# Editing a nanobody against a Deinococcus DUF309 protein

Our target is a DUF309 domain-containing protein from Deinococcus, possibly just one domain of it. The site lies on helices, where aromatic and aliphatic side chains mingle with histidines and charged residues.

The target sequence: MNPELRRGADLFNAGHWWEAHEAWEDVWRVSSGEERAFVQALILLAAALHKRWHHGSLAHRNFYKAEKYLGTLPDEYGGVDLRGLRQAVWQALETEGMHPQLPLE

The starting nanobody: QVQLQESGGGLVQAGGSLTLSCAVSGLTLSSLVVGWFRQAPGKEREFVAAINSRSGSTYYTDSVKGRFTISRDNAKNTVFLQMNSLKPEDTAVYYCAAGEATGGSVSFMYDIYDYWGQGTQVTVSS

Co-folded model of the target and the binder:
């Protein structure tokens, strides 16, 4: 995991999804290219989980937006299995108490 | 059905002023973050300013700080962007966008916003 993203990843792994999105927007603002698409996807996945479990949303709009950016990236990026992450987040949108995990290394 | 309608765009000389309006219908403004984004031809849509209508907090991109002021009128369900000291580089289509106020802050990333207006052209001549 890119070290600049680690604070957001710690928060995301702990289920603090709004805080994770805030940490990652700071990185997003200075990123470009594939790194920017990757961080956009992370932000949108966190926002989707937050809206699902803290606002009761069932629309999953941010998840579907995240898929657009994930689709522009290789299946593995920055040490992250993006296909596995997408699936883990989808499962967590459907089942309360699941916390998808990003690698902290 | 949530709708955002921008107005107030037009042609103005450098150094001039414009006020943009964003009338919101279908949701109460006080539950929303409302932002202004702009897009020049061939460029990515970029954040300009936003207001968290619940908290009243405002945020501006650096290039507009001190020149632009975002405000709200909850009774009129309308957000305003006062643009002063306009420069040719401010030329763009300006979009109003809204999302739920899910915290005390705003998002700079346009994809977080769920609802969008059609845009209003601002052209600043030198």
């Amino acid at each position: 995991m890119n070290p600049e993203l680690r604070r957001g990843a710690d928060l995301f792994n702990a289920g603090h999804w709004w805080e994770a999105h805030e940490a990652w927007e700071d990185v997003w603002r200075v990123s470009s290219g594939e790194e920017r698409a990757f961080v956009q996807a992370l932000i949108l996945l966190a926002a989707a989980l937050h809206k699902r479990w803290h606002h009761g949303s069932l629309a999953h709009r941010n998840f579907y937006k995240a898929e657009k950016y994930l689709g522009t990236l290789p299946d593995e990026y920055g040490g992250v299995d993006l296909r596995g992450l997408r699936q883990a987040v989808w499962q967590a949108l459907e089942t309360e108490g699941m916390h998808p995990q990003l690698p902290l290394e | 059905q949530v709708q955002l309608q921008e107005s107030g765009g037009g042609l103005v000389q450098a150094g001039g002023s414009l006020t943009l309006s964003c009338a919101v219908s279908g949701l109460t403004l006080s539950s929303l973050v409302v932002g202004w984004f702009r897009q020049a031809p061939g460029k990515e849509r970029e954040f300009v300013a936003a207001i968290n209508s619940r908290s009243g907090s405002t945020y501006y991109t650096d290039s507009v700080k001190g020149r632009f002021t975002i405000s709200r009128d909850n009774a009129k369900n309308t957000v305003f962007l006062q643009m002063n000291s306009l420069k040719p580089e401010d030329t763009a289509v300006y979009y109003c966008a809204a999302g739920e106020a899910t915290g005390g802050s705003v998002s700079f990333m346009y994809d977080i916003y769920d609802y969008w207006g059609q845009g209003t052209q601002v052209t600043v001549s030198s």

Numbering is sequential along each chain, without an antibody scheme. Every structure, and every gain, loss or tie, is computed rather than measured.

The nanobody engages mainly through CDR3, where all the edits fall. Its M109 rests against target W28, Q40, I43 and L44, its T102 lies by target W18, H50 and H55, and polar contacts surround them. We compare each candidate with the incumbent, the best design so far.

## 1. F108N

With F108N, computed binding goes down. Asparagine keeps the backbone hydrogen bond to target E25 but loses the ring's contact with target R29. That contact seems worth more than the hydrogen bond binder S105 gains to target W18. We keep F108.

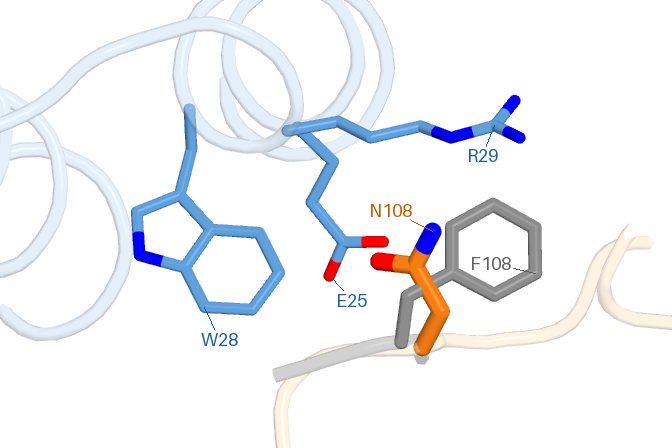
F108N beside target E25, W28 and R29, with the old side chain gray, the new one orange and target residues blue. In every panel, a dashed line is a polar contact in that particular model; some don't hold up in repeat predictions, and the text doesn't count them.

## 2. Y113G

Y113G is predicted to diminish binding sharply, and the model cannot place the candidate reliably. The tyrosine only grazes target K65, so contacts do not explain this. Perhaps it supports the loop's shape. Y113 stays.

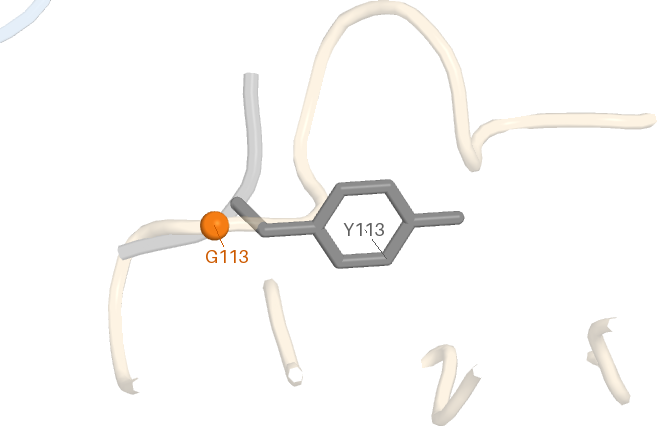
Y113G overlaid on the incumbent's pose, with no target residue near enough to draw.

## 3. S107W

S107W makes the nanobody far less likely to bind, by the model. Serine hydrogen-bonds to target E25, whereas tryptophan yields no dependable pose. A large ring may not fit this polar spot, and we retain serine.

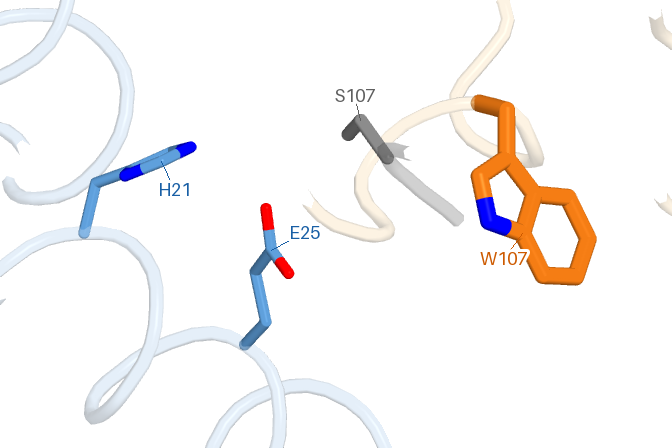
S107W with target H21 and E25.

## 4. E100L

E100L is predicted to be beneficial. Glutamate merely brushes target H55, while leucine settles against it, plausibly offering the ring a better nonpolar partner. Binder T102 trades its H55 contact for a hydrogen bond to target H50, and binder I112 reaches target W18. This becomes the incumbent.

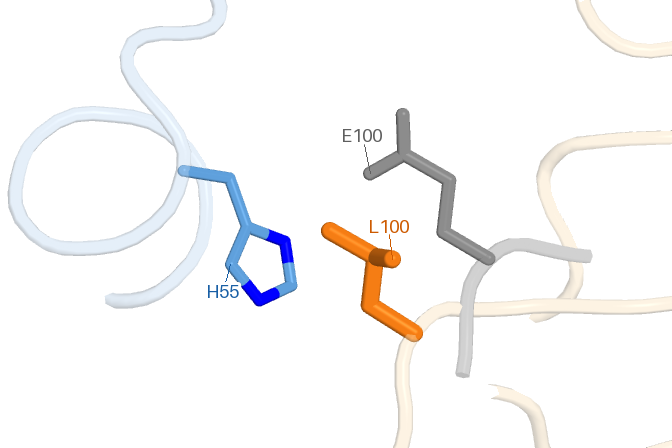
E100L next to target H55.

## 5. T102N, S107Y, D111W and I112E

Together, T102N, S107Y, D111W and I112E send computed binding far down, leaving no trustworthy pose. The original residues hydrogen-bond to target H50, E25, Y69 and K51, respectively. With all of them changed, we cannot single out a cause. None is kept.

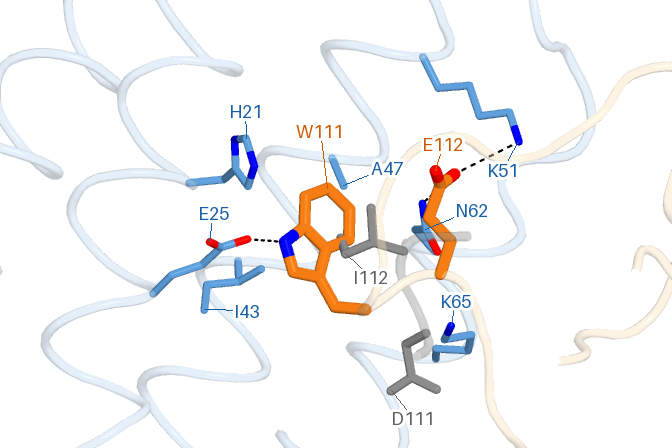
D111W and I112E among target H21, E25, I43, A47, K51, N62 and K65.

## 6. T102S and M109I

T102S with M109I is predicted to boost binding. Serine keeps threonine's contacts and adds hydrogen bonds to target H55 and, through the backbone, W18. Isoleucine holds target W28 and I43, exchanging Q40 and L44 for E25. Binder D114 also gains a salt bridge to target R61. The added polar contacts may help, but neither edit is isolated. Both carry forward.

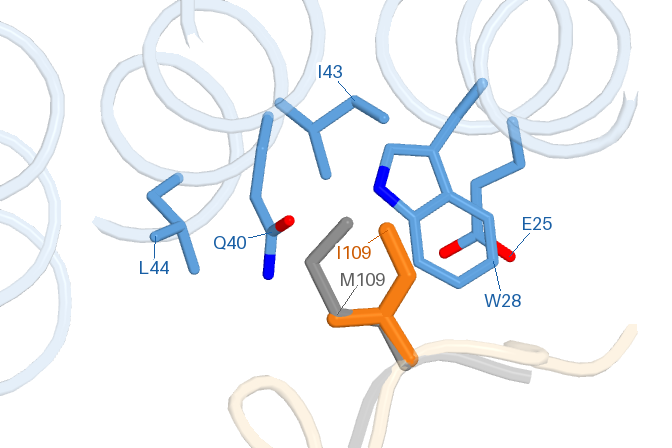
M109I with target E25, W28, Q40, I43 and L44.

## 7. I112Y

On this incumbent, I112Y is predicted to be strongly deleterious. Tyrosine preserves the backbone hydrogen bond to target K51 and adds contact with W18, A47 and K51. Binder D114 loses its bridge to target R61, but the contacts hardly explain so large a drop. I112 stays.

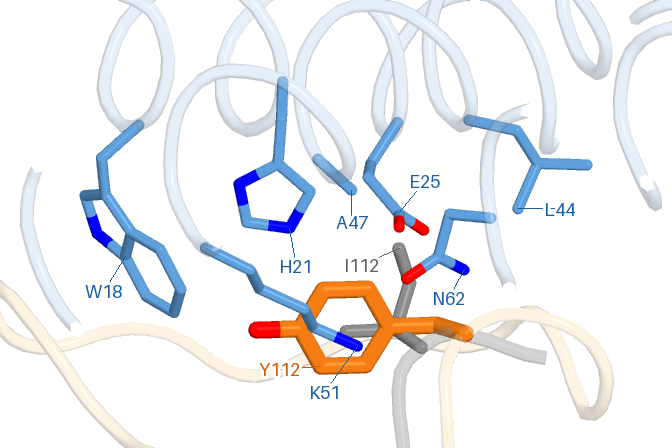
I112Y amid target W18, H21, E25, L44, A47, K51 and N62.

## 8. V106R and F108S

The pair V106R and F108S is much less likely to bind, by the model, which finds no convincing pose. Valine has little contact with target E25, while phenylalanine leans on target R29. Losing that ring echoes candidate 1, though the arginine may also matter. We drop both edits.

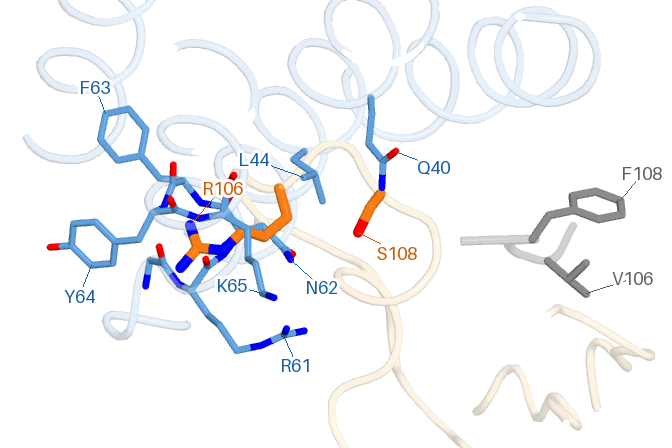
V106R and F108S overlaid on the incumbent's pose, with target Q40, L44 and H60 through K65.

## 9. D111E

Computed binding goes up with D111E. Glutamate retains hydrogen bonds to target Q40, Y69 and N62, gives up the K65 salt bridge, and now also lies against Y69. The extra methylene may let the acid sit more comfortably. We adopt it.

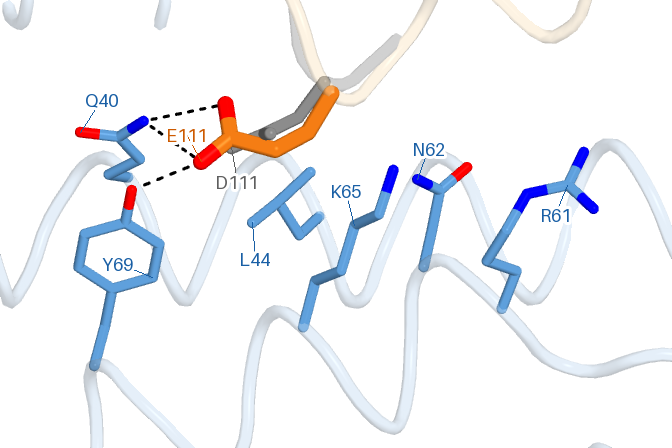
D111E with target Q40, L44, R61, N62, K65 and Y69.

## 10. S102I, I109K, I112V and D114G

Combining S102I, I109K, I112V and D114G is predicted to be very harmful, and no reliable pose emerges. The edits remove a hydrogen-bonding hydroxyl, put a charge where isoleucine meets target W28 and I43, and delete the acid paired with target K51. Any of these could contribute. The incumbent stands.

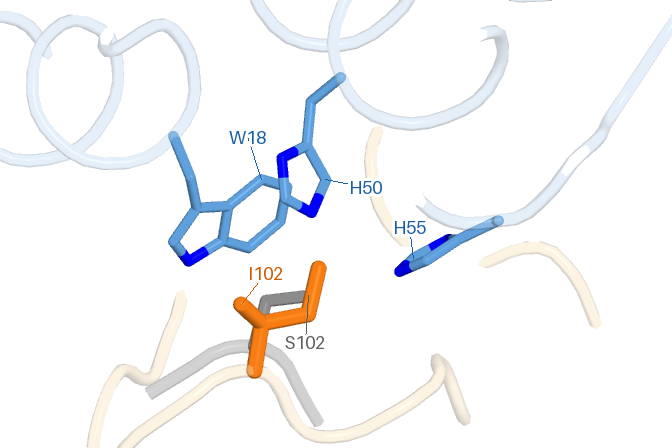
S102I overlaid on the incumbent's pose, near target W18, H50 and H55.

## 11. I112Y

I112Y, now alongside binder E111, again diminishes predicted binding greatly. The backbone bond to target K51 survives, and the ring touches W18, H21, A47 and K51. More contact does not guarantee a better prediction, and the cause remains unclear. We keep isoleucine.

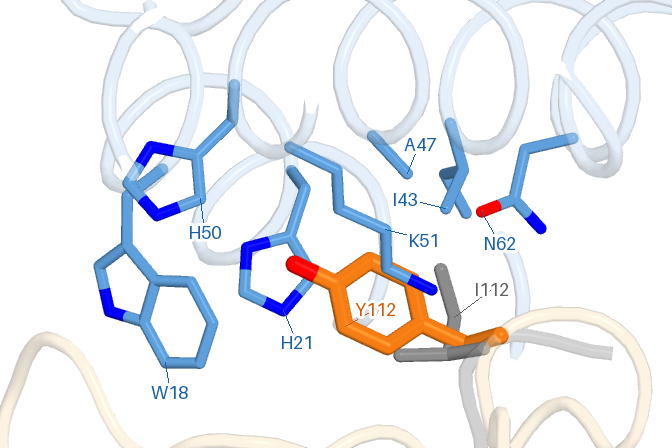
I112Y with target W18, H21, I43, A47, H50, K51 and N62.

## 12. S102Y, S105H, E111Q and D114E

With S102Y, S105H, E111Q and D114E, computed binding falls steeply and the pose becomes uncertain. The set replaces serines bonded to target H50, H55 and E22, neutralizes the acid near target K65, and lengthens the one paired with K51. Their effects cannot be separated, and all are discarded.

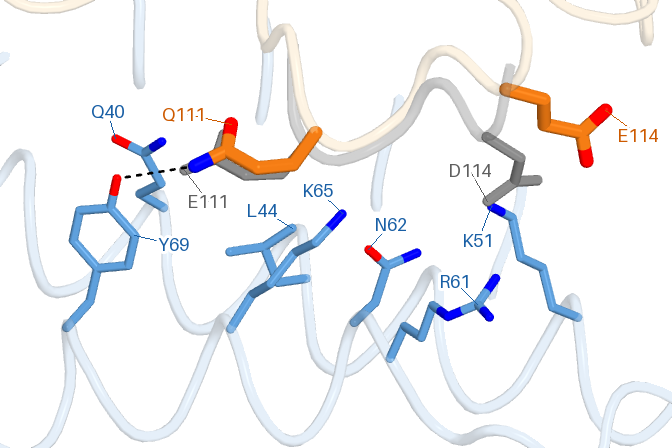
E111Q and D114E with target Q40, L44, K51, R61, N62, K65 and Y69.

## 13. G99L

G99L is predicted to be helpful. Glycine makes no lasting target contact, whereas leucine rests on target W18, and binder I112 gains contact with target A47. Covering more of the tryptophan's nonpolar surface is a likely reason. This is our new incumbent.

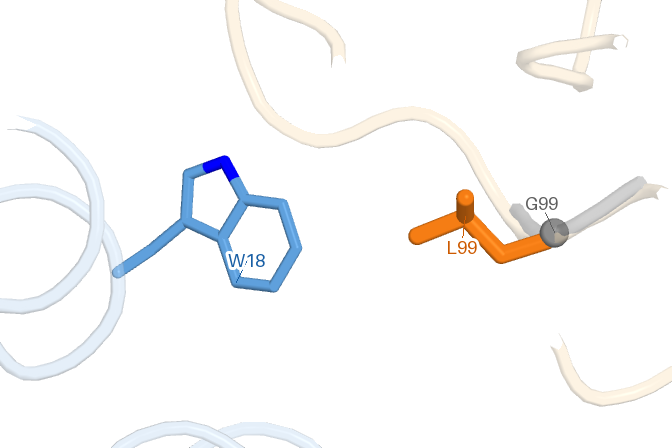
G99L beside target W18.

## 14. S107H and I109F

S107H plus I109F is predicted to diminish binding substantially. Histidine swaps the hydrogen bond to target E25 for one to H21 and touches W18, while phenylalanine extends to target Q40 and L44. Binder E111 loses its bond to Q40, and binder D114 its bridge to target R61. Bulk may be disturbing the polar contacts. Neither edit stays.

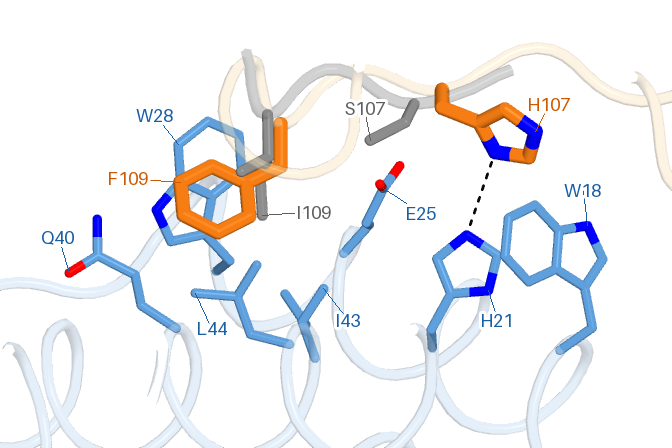
S107H and I109F with target W18, H21, E25, W28, Q40, I43 and L44.

## 15. A101V, S102Y, I109M and I112Y

A101V, S102Y, I109M and I112Y together make the nanobody more likely to bind, by the model. Valine just skims target H55. Y102 exchanges serine's hydrogen bonds for ring contact with target W18, H50 and H54. Methionine regains target Q40 and L44, while Y112 extends to target H21, I43 and the side of K51. Binder V106 adds a backbone bond to H21.

Recall that I112Y alone fared badly twice. Its effect apparently depends on its neighbours, which now include binder L99, but we cannot credit any one edit. The whole set carries forward.

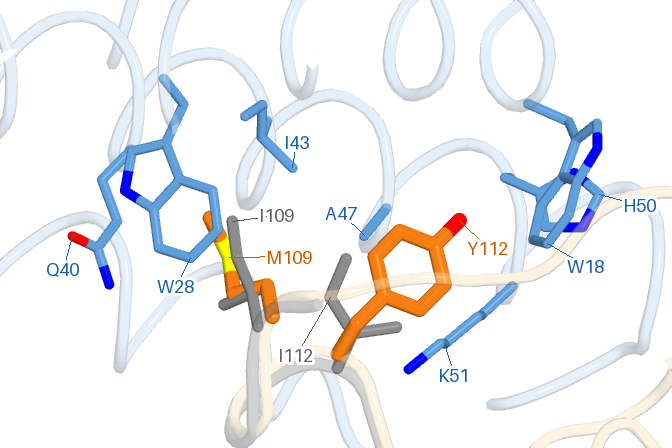
I109M and I112Y with target W18, W28, Q40, I43, A47, H50 and K51.

## 16. Y112G

Y112G is predicted to be severely deleterious, with no credible pose. Glycine removes the ring spanning target W18, H21, I43, A47 and K51, so this incumbent probably relies on filling that space. Y112 remains.

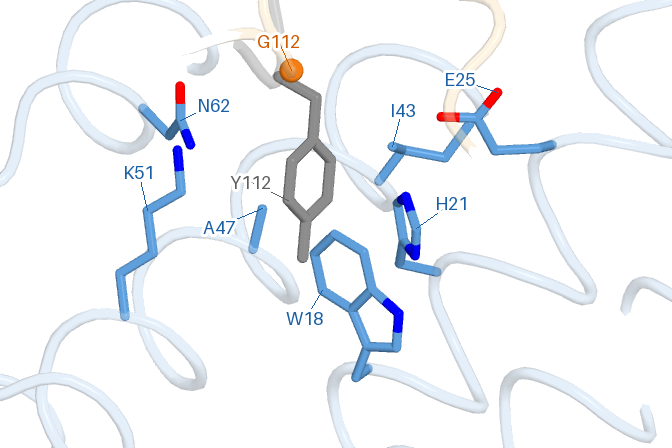
Y112G with target W18, H21, E25, I43, A47, K51 and N62.

## 17. V106M

V106M is predicted to be neutral. Both residues hydrogen-bond to target H21 through the backbone, which may explain why the swap matters little. We stay with valine.

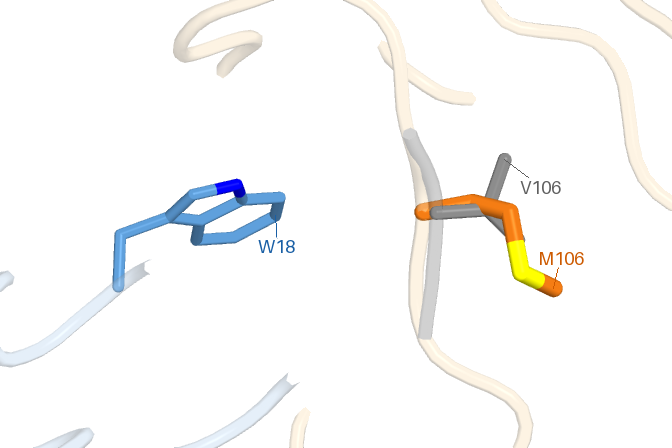
V106M near target W18.

## 18. V101P, Y102T, E111D and Y112V

Computed binding drops heavily with V101P, Y102T, E111D and Y112V. Proline, like the valine it replaces, only brushes target H55. Threonine gains hydrogen bonds to target W18 and H50 but loses H54. Aspartate forfeits the target Q40 bond and K68 salt bridge, and V112 keeps only the backbone bond to target K51. Lost aromatic contact and shorter reach may both contribute. The incumbent holds.

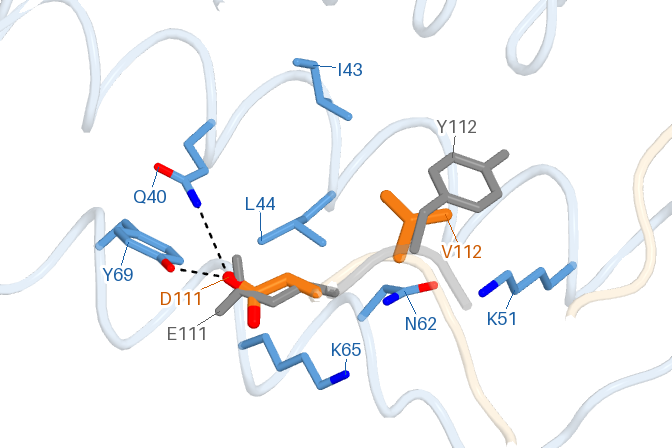
E111D and Y112V with target Q40, I43, L44, K51, N62, K65 and Y69.

## What this target wants

The best design is candidate 15: QVQLQESGGGLVQAGGSLTLSCAVSGLTLSSLVVGWFRQAPGKEREFVAAINSRSGSTYYTDSVKGRFTISRDNAKNTVFLQMNSLKPEDTAVYYCAALLVYGGSVSFMYEYYDYWGQGTQVTVSS

It differs from the start by G99L, E100L, A101V, T102Y, D111E and I112Y. Its modelled interface is confident, and it is predicted to be far more likely to bind.

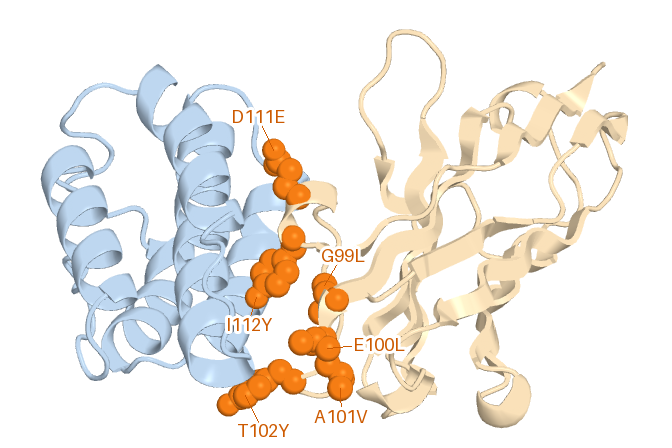
The final complex, with the target pale blue, the binder pale orange and side chains that differ from the start as orange spheres.

The predictions favor nonpolar cover for the target's rings: leucine at binder 99 against W18, and at binder 100 against H55. Binder 109 suits methionine or isoleucine against target W28 and I43, and binder 108 a phenylalanine against target R29. Tyrosines at binder 102 and 112 cover the region around target W18, H50 and K51, but are favored only in combination with neighbouring edits.

Around that core, the predictions favor keeping serines at binder 105 and 107 for target E22 and E25, glutamate at 111 for target Q40, K68 and Y69, and aspartate at 114 for target K51. Binder 106 accepts valine or methionine.

They argue against bulky rings at binder 107, small polar replacements at 108, and glycine at 112 or 113. They also caution against judging an edit by its added contacts, or apart from its neighbours.